The binder covers a surface of an Actinomycetes glutaredoxin where a helix lies beside a β-strand. Hydrophobic side chains from both form the middle of the patch, with acidic residues around it. The binder is a nanobody, and all the structures and binding effects described here are computed, not measured.

Target sequence: MNTSQSSEASLETGVRPSPSVTLLVTTGCQYCEDALAELSARADLGELELEVVFVESAYGRTLQTTHRPGMFPLVLLEGQRFSVGRLPRRKLDRTLARRAAR

Starting nanobody: QVQLQESGGGLVQPGGSLRLSCAASGFALSKYQMYWVRQAPEKGLEWVSTITGKRGRTYYKDSVKGRFTVSRDNAKNTLYLQMNSLKPEDAAQYYCARNSYSSNNFFYRGQGTQVTVSS

Computed backbone of the complex, before any changes:
Amino acid sequence: MNTSQSSEASLETGVRPSPSVTLLVTTGCQYCEDALAELSARADLGELELEVVFVESAYGRTLQTTHRPGMFPLVLLEGQRFSVGRLPRRKLDRTLARRAAR
Amino acid sequence: QVQLQESGGGLVQPGGSLRLSCAASGFALSKYQMYWVRQAPEKGLEWVSTITGKRGRTYYKDSVKGRFTVSRDNAKNTLYLQMNSLKPEDAAQYYCARNSYSSNNFFYRGQGTQVTVSS
Repeated sequence: MNTSQSSEASLETGVRPSPSVTLLVTTGCQYCEDALAELSARADLGELELEVVFVESAYGRTLQTTHRPGMFPLVLLEGQRFSVGRLPRRKLDRTLARRAAR
Repeated sequence: QVQLQESGGGLVQPGGSLRLSCAASGFALSKYQMYWVRQAPEKGLEWVSTITGKRGRTYYKDSVKGRFTVSRDNAKNTLYLQMNSLKPEDAAQYYCARNSYSSNNFFYRGQGTQVTVSS
């Protein structure tokens, strides 16, 4: 009974999934290239899980219709609209740090 | 070093088929989202297909869905694009690509391979 509490707390405390980030892009978009480079580097470091979606796909069209971003790229964090256009790196840093502290 | 080398292009008639290959070196293909993109003369770069890293999910531009199939062979570290029912509008230089960490380039990509569709 007591050892299961220790195991359970350690398991739940020690394992947290990286936040899911969706990057909606189109070709010929410099802000998209900048965001892709930054988010890919963070994904390689394990700070987030990155999925890149082109607006020309069926899924990309669904995201565009759902979120109506107005410009590219659209960034979703855990499925919620995080930013459009130039990736706000300071906001991203604060958001990731805050989620890691939870 | 990251390197990609495309091959398998050629001349086909409308309705024909080609299989493009992309040999990757310097990284494990299965760990990255991989892309096929194409460029016709005097036109911008156009996204065609994606295969995701671990799960291998596939996405296609609407105009090629049902005709093109992206796949990979992790043992050979090679990406493929099976192109069936080719149309004149599919004629282009085809590139495979991987995400780049450089803001100067959208992707690492190879020299490309030419696909020509003519009656």

Numbering runs sequentially along each chain, without an antibody scheme. The nanobody's CDR3 lies along the target helix, from Cys32 to Asp44, while CDR1, CDR2 and the framework meet the stretch from target Glu51 to Tyr59. Each variant is built on, and compared with, the best design so far, called the template.

## Variant 1: Y32S

Y32S, in CDR1, is strongly favored by the calculation. The tyrosine only grazes target Asp44, and the serine has no steady partner, but binder Phe106 now also packs against target Val25. The benefit may therefore be indirect, with the smaller residue letting the nanobody settle differently. This variant becomes the template.

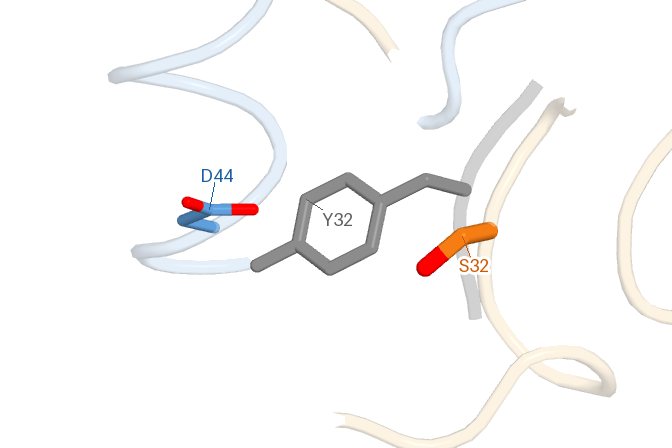
Y32S near target Asp44, with the old side chain in gray, the new one in orange and the target in blue. Each close-up shows one of several predicted models, with close polar atoms joined by dashes; only those that persist from model to model count as bonds in the text.

## Variant 2: Y35F and F107W

With Y35F in CDR1 and F107W in CDR3, the modelled interaction gets weaker. Both positions still lie against target Phe54, the new Phe35 adds target Val52, and binder Gln33 picks up target Glu51. These contacts do not explain the decline, and neither mutation is kept.

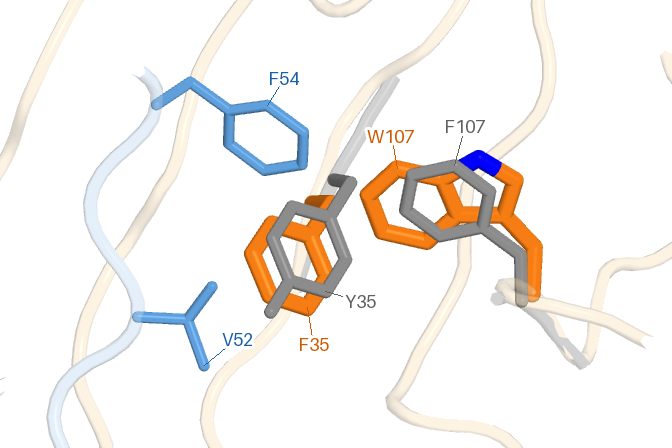
Y35F and F107W with target Val52 and Phe54.

## Variant 3: R57F and N104E

Pairing R57F in CDR2 with N104E in CDR3 is predicted to diminish binding greatly. In the template, Arg57 forms a salt bridge with target Glu51, and Asn104 brushes target Glu33. The variant cannot be placed reliably. Removing a positive charge and adding a negative one plausibly suits this acidic surface poorly, though the two effects cannot be separated.

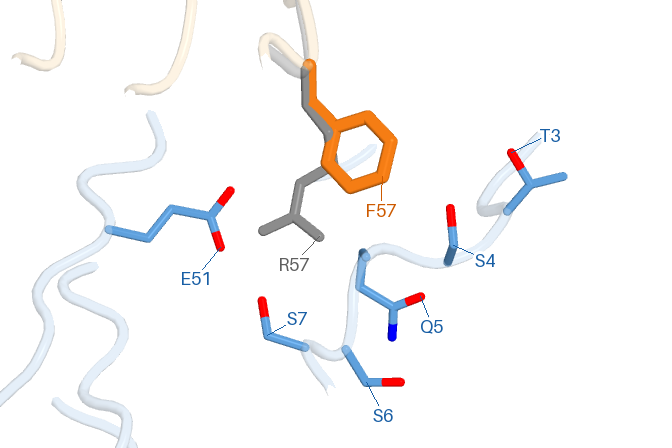
R57F laid onto the template's pose, with target Glu51 and Thr3 through Ser7.

## Variant 4: N99Y

The predicted effect of N99Y, in CDR3, is strongly negative. Binder Asn99 rests on target Leu36 and hydrogen-bonds to Ser40, one helical turn away. With tyrosine, no convincing complex emerges. The ring is probably too large to reproduce that close polar contact.

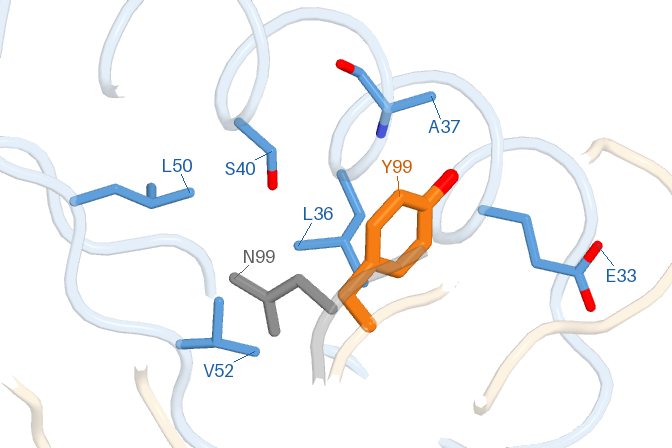
N99Y among target Glu33, Leu36, Ala37, Ser40, Leu50 and Val52.

## Variant 5: Q33S and R57E

Q33S in CDR1 together with R57E in CDR2 is computed to be highly unfavorable. The template's Gln33 packs against target Val52 and hydrogen-bonds to its backbone. Serine may be too short to do so, while glutamate at binder position 57 would face the like charge of target Glu51. Both explanations are inferences, since the variant has no dependable pose.

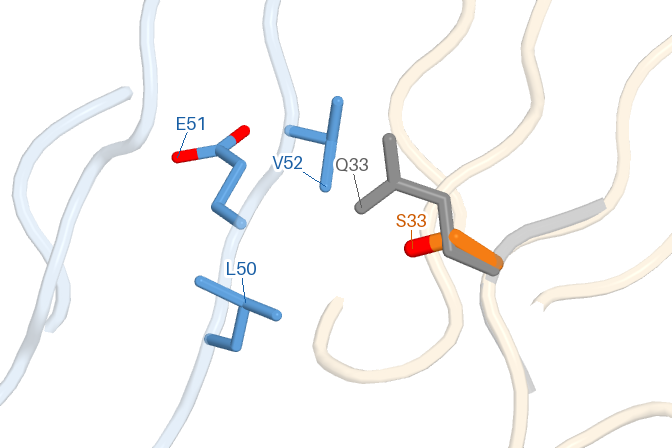
Q33S superimposed on the template's pose, beside target Leu50, Glu51 and Val52.

## Variant 6: Y35D and S103A

Mutations Y35D in CDR1 and S103A in CDR3 make the modelled interaction much weaker. In the template, Tyr35 leans on target Phe54, while Ser103 touches target Asp34 and makes a backbone hydrogen bond to target Gln30. The variant's placement is uncertain. A carboxylate beside the phenyl ring seems the likelier problem, but it is not tested alone.

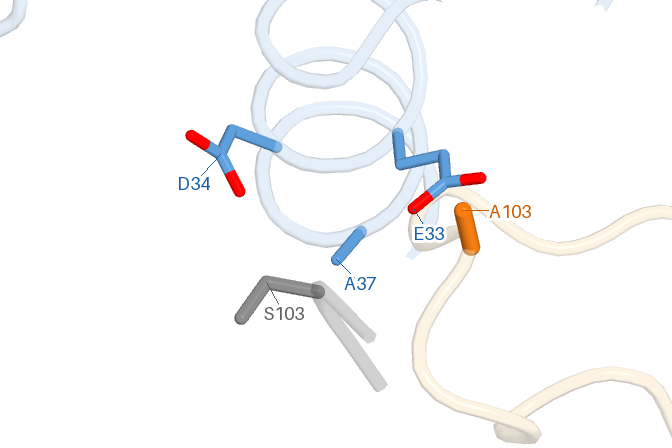
S103A laid onto the template's pose, near target Glu33, Asp34 and Ala37.

## Variant 7: Y59I and F106I

The combination of Y59I in CDR2 and F106I in CDR3 is heavily disfavored by the calculation. Binder Tyr59 hydrogen-bonds to target Glu51 and packs against the target's own Tyr59, whereas isoleucine merely skims target Ser57. Binder Ile106 keeps target Glu33, Leu36 and Phe54 but loses Val25 and Cys32. A new backbone hydrogen bond from binder Leu45 to target Thr27 apparently cannot make up for the lost reach of the rings.

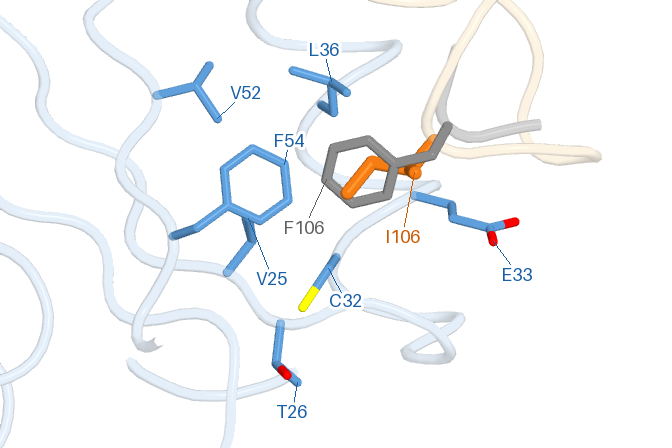
F106I with target Val25, Cys32, Glu33, Leu36, Val52 and Phe54.

## Variant 8: N99Y and S103R

N99Y returns alongside S103R, and the predicted effect is again very negative. Binder Tyr99 still meets target Leu36 but lacks the hydrogen bond to Ser40, and binder Arg103 finds no lasting partner. Binder Tyr101 also loses target Ser40, and binder Phe106 loses target Val25 and Cys32, suggesting that much of CDR3 is unseated.

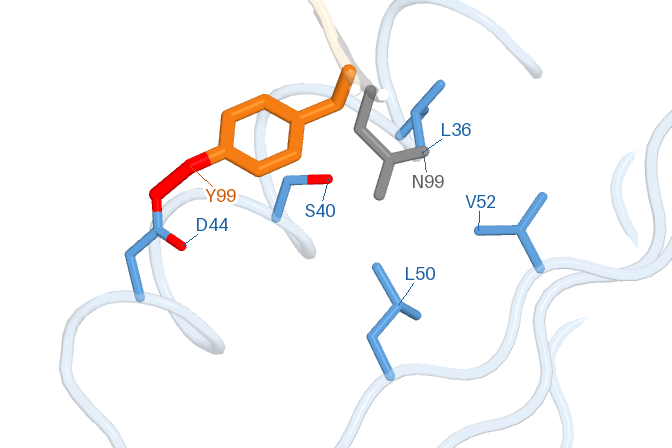
N99Y with target Leu36, Ser40, Asp44, Leu50 and Val52.

## Variant 9: N104R

N104R leaves predicted binding about the same. Like the asparagine, the arginine only brushes target Glu33, and the opposite charges form no salt bridge. The template keeps Asn104.

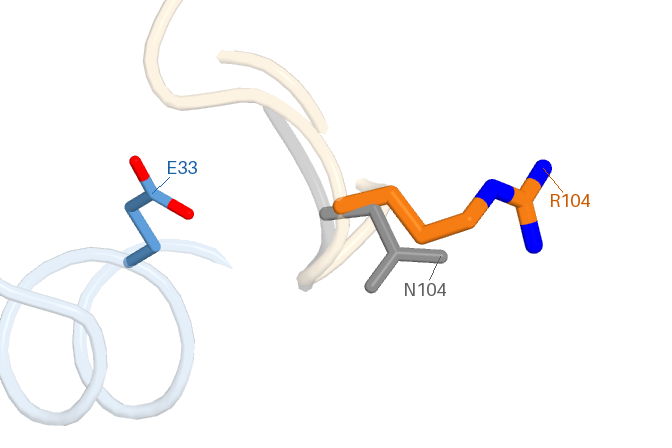
N104R beside target Glu33.

## Variant 10: N104L

N104L, at the same position, is predicted to diminish binding sharply. No trustworthy pose is found, and the asparagine's marginal contact with target Glu33 does not account for so large an effect.

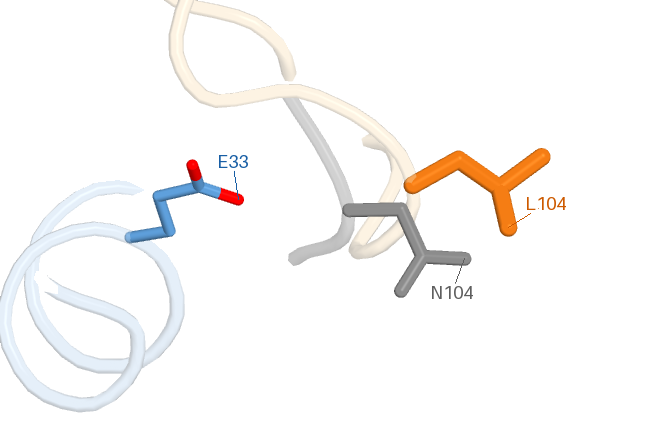
N104L beside target Glu33.

## Variant 11: N99L

N99L is computed to be very unfavorable. Leucine is close to asparagine in size and might seem a good partner for target Leu36, yet the nanobody no longer docks convincingly. Leucine cannot hydrogen-bond to target Ser40 through its side chain, which suggests that polarity matters here as well as size.

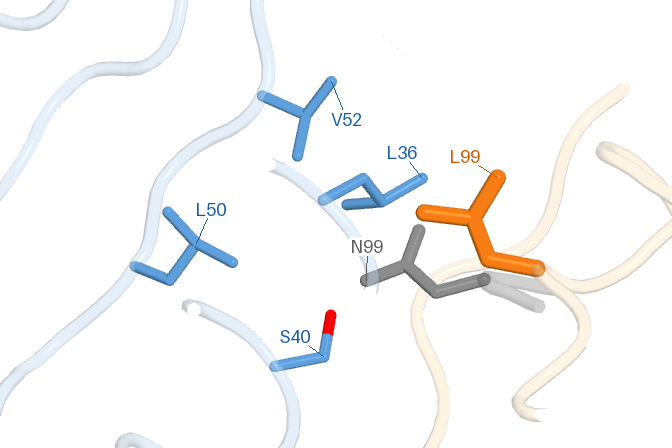
N99L among target Leu36, Ser40, Leu50 and Val52.

## Variant 12: F106W

For F106W, the predicted effect is essentially neutral. Tryptophan retains the phenylalanine's partners, extends to target Thr26 and Thr27, and hydrogen-bonds to target Glu33. The site seems to have room for a larger aromatic, but the added contacts bring no clear gain, and Phe106 stays.

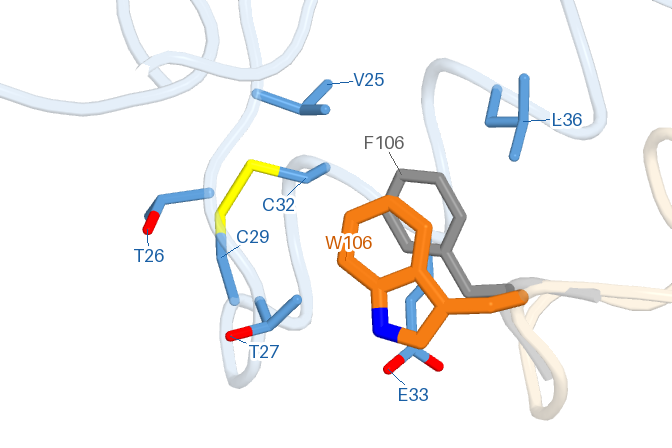
F106W with target Val25, Thr26, Thr27, Cys29, Cys32, Glu33 and Leu36.

## Variant 13: N99Q

With N99Q, the modelled interaction gets far weaker. Glutamine lies against target Leu36 and Ser40, but the hydrogen bond to the serine is gone. The amide is the same, just one methylene farther out, so this position appears to need the polar group at asparagine's particular reach.

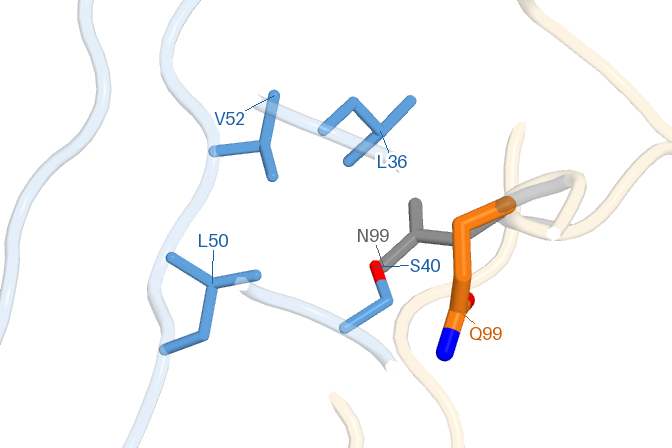
N99Q among target Leu36, Ser40, Leu50 and Val52.

## Variant 14: N104Y

N104Y is neither favored nor disfavored by the calculation, and the template stands. Tyrosine makes the same glancing contact with target Glu33 as asparagine and arginine. Bulk alone is thus an unlikely explanation for the result with leucine.

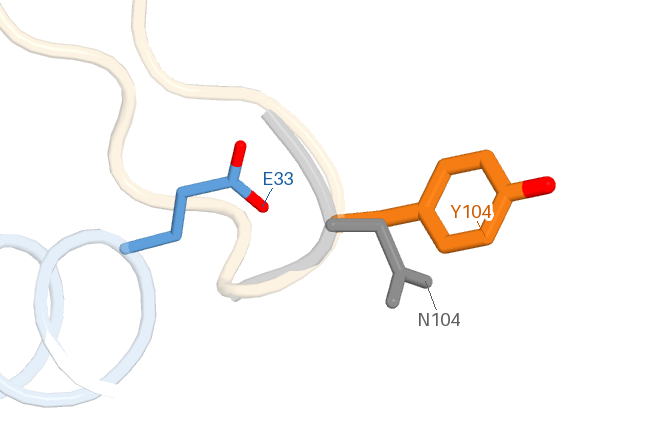
N104Y beside target Glu33.

## Variant 15: R57A and S100F

R57A in CDR2 with S100F in CDR3 has a large negative predicted effect. Alanine removes the salt bridge to target Glu51, and phenylalanine puts a bulky ring where binder Ser100 lightly touches target Leu36 and Ala37. The complex is not modelled with confidence, and either mutation could be responsible.

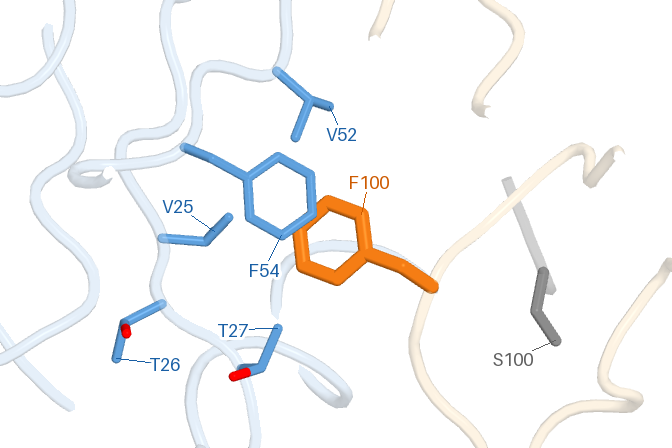
S100F laid onto the template's pose, with target Val25, Thr26, Thr27, Val52 and Phe54.

## Variant 16: S103G

S103G, in CDR3, is predicted to boost binding. Glycine gives up the serine's packing against target Asp34 but keeps the backbone hydrogen bond to target Gln30, and binder Phe106 gains target Val52. A more permissive backbone may let the loop seat that ring better. Gly103 joins Ser32 in the template.

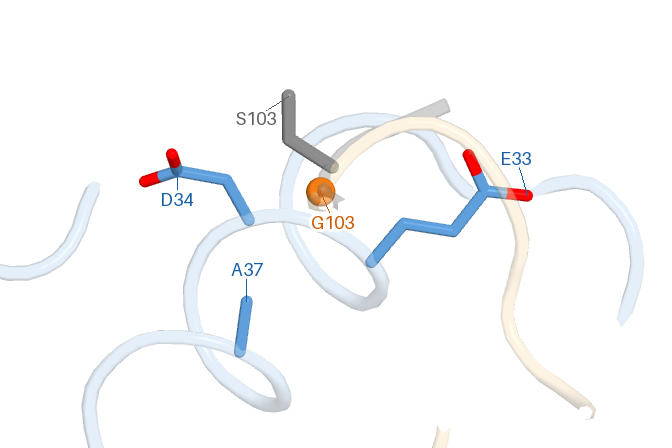
S103G near target Glu33, Asp34 and Ala37.

## Variant 17: S102D and N105S

With S102D and N105S, both in CDR3, the modelled interaction gets stronger. Before and after, binder position 102 scarcely meets target Ala37, and position 105 only grazes target Glu33. The contacts offer no explanation, and neither mutation can be credited alone. Both are kept.

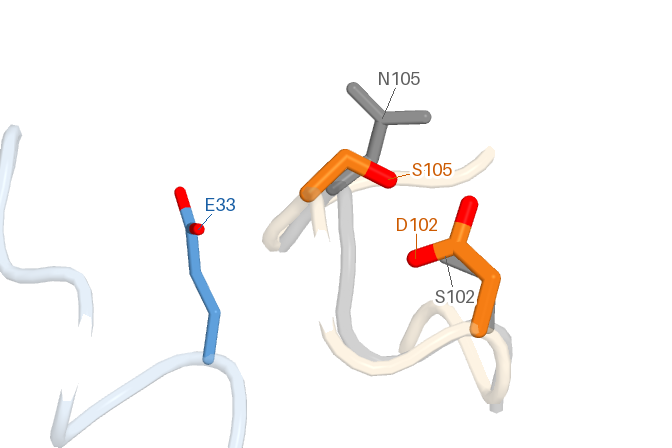
S102D and N105S with target Glu33.

## The final design

The best design is variant 17, which carries Y32S, S102D, S103G and N105S and is strongly favored over the start by the calculation. Its interface is confidently predicted, and the retained mutations all lie outside the main side-chain contacts.

Final nanobody: QVQLQESGGGLVQPGGSLRLSCAASGFALSKSQMYWVRQAPEKGLEWVSTITGKRGRTYYKDSVKGRFTVSRDNAKNTLYLQMNSLKPEDAAQYYCARNSYDGNSFFYRGQGTQVTVSS

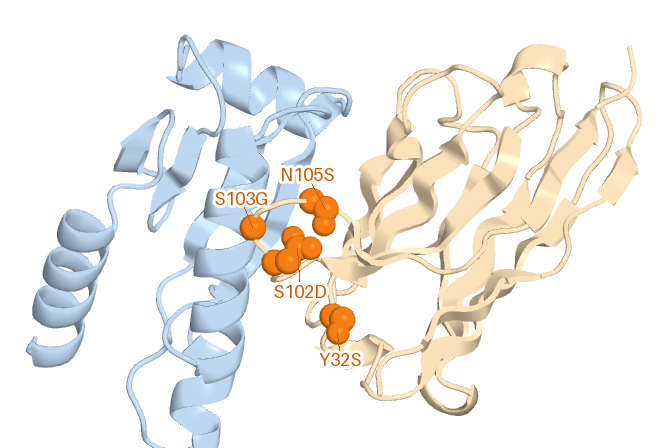
The final complex, with the target in pale blue, the binder in pale orange and the side chains that differ from the start as orange spheres.

## What this target wants from a binder

The predictions favor aromatic side chains over the hydrophobic center. Binder Phe106 spans target Val25, Cys32, Glu33, Leu36, Val52 and Phe54, and tryptophan does about as well there. Binder Tyr35, Trp47 and Phe107 also gather around target Phe54.

Around that center, they favor well-placed polar groups. The clearest case is binder Asn99, bonded to target Ser40, where tyrosine, leucine and even glutamine are strongly disfavored. Binder Gln33, Tyr59 and Tyr101 hydrogen-bond to the target's Val52 backbone, Glu51 and Asp44, respectively. In the final model, salt bridges join binder Lys54, Arg57 and Asp62 to target Glu49, Glu51 and Arg61. Every variant lacking Arg57 fares much worse, although each carries a second mutation.

The predicted gains come beside these anchors, from small residues at binder positions 32 and 103 and from Asp102 paired with Ser105. The calculations argue against replacing binder Asn99 or putting leucine at 104 and, on the less direct evidence of paired mutations, against giving up the positive charge at 57 or the aromatic rings at 35, 59 and 106.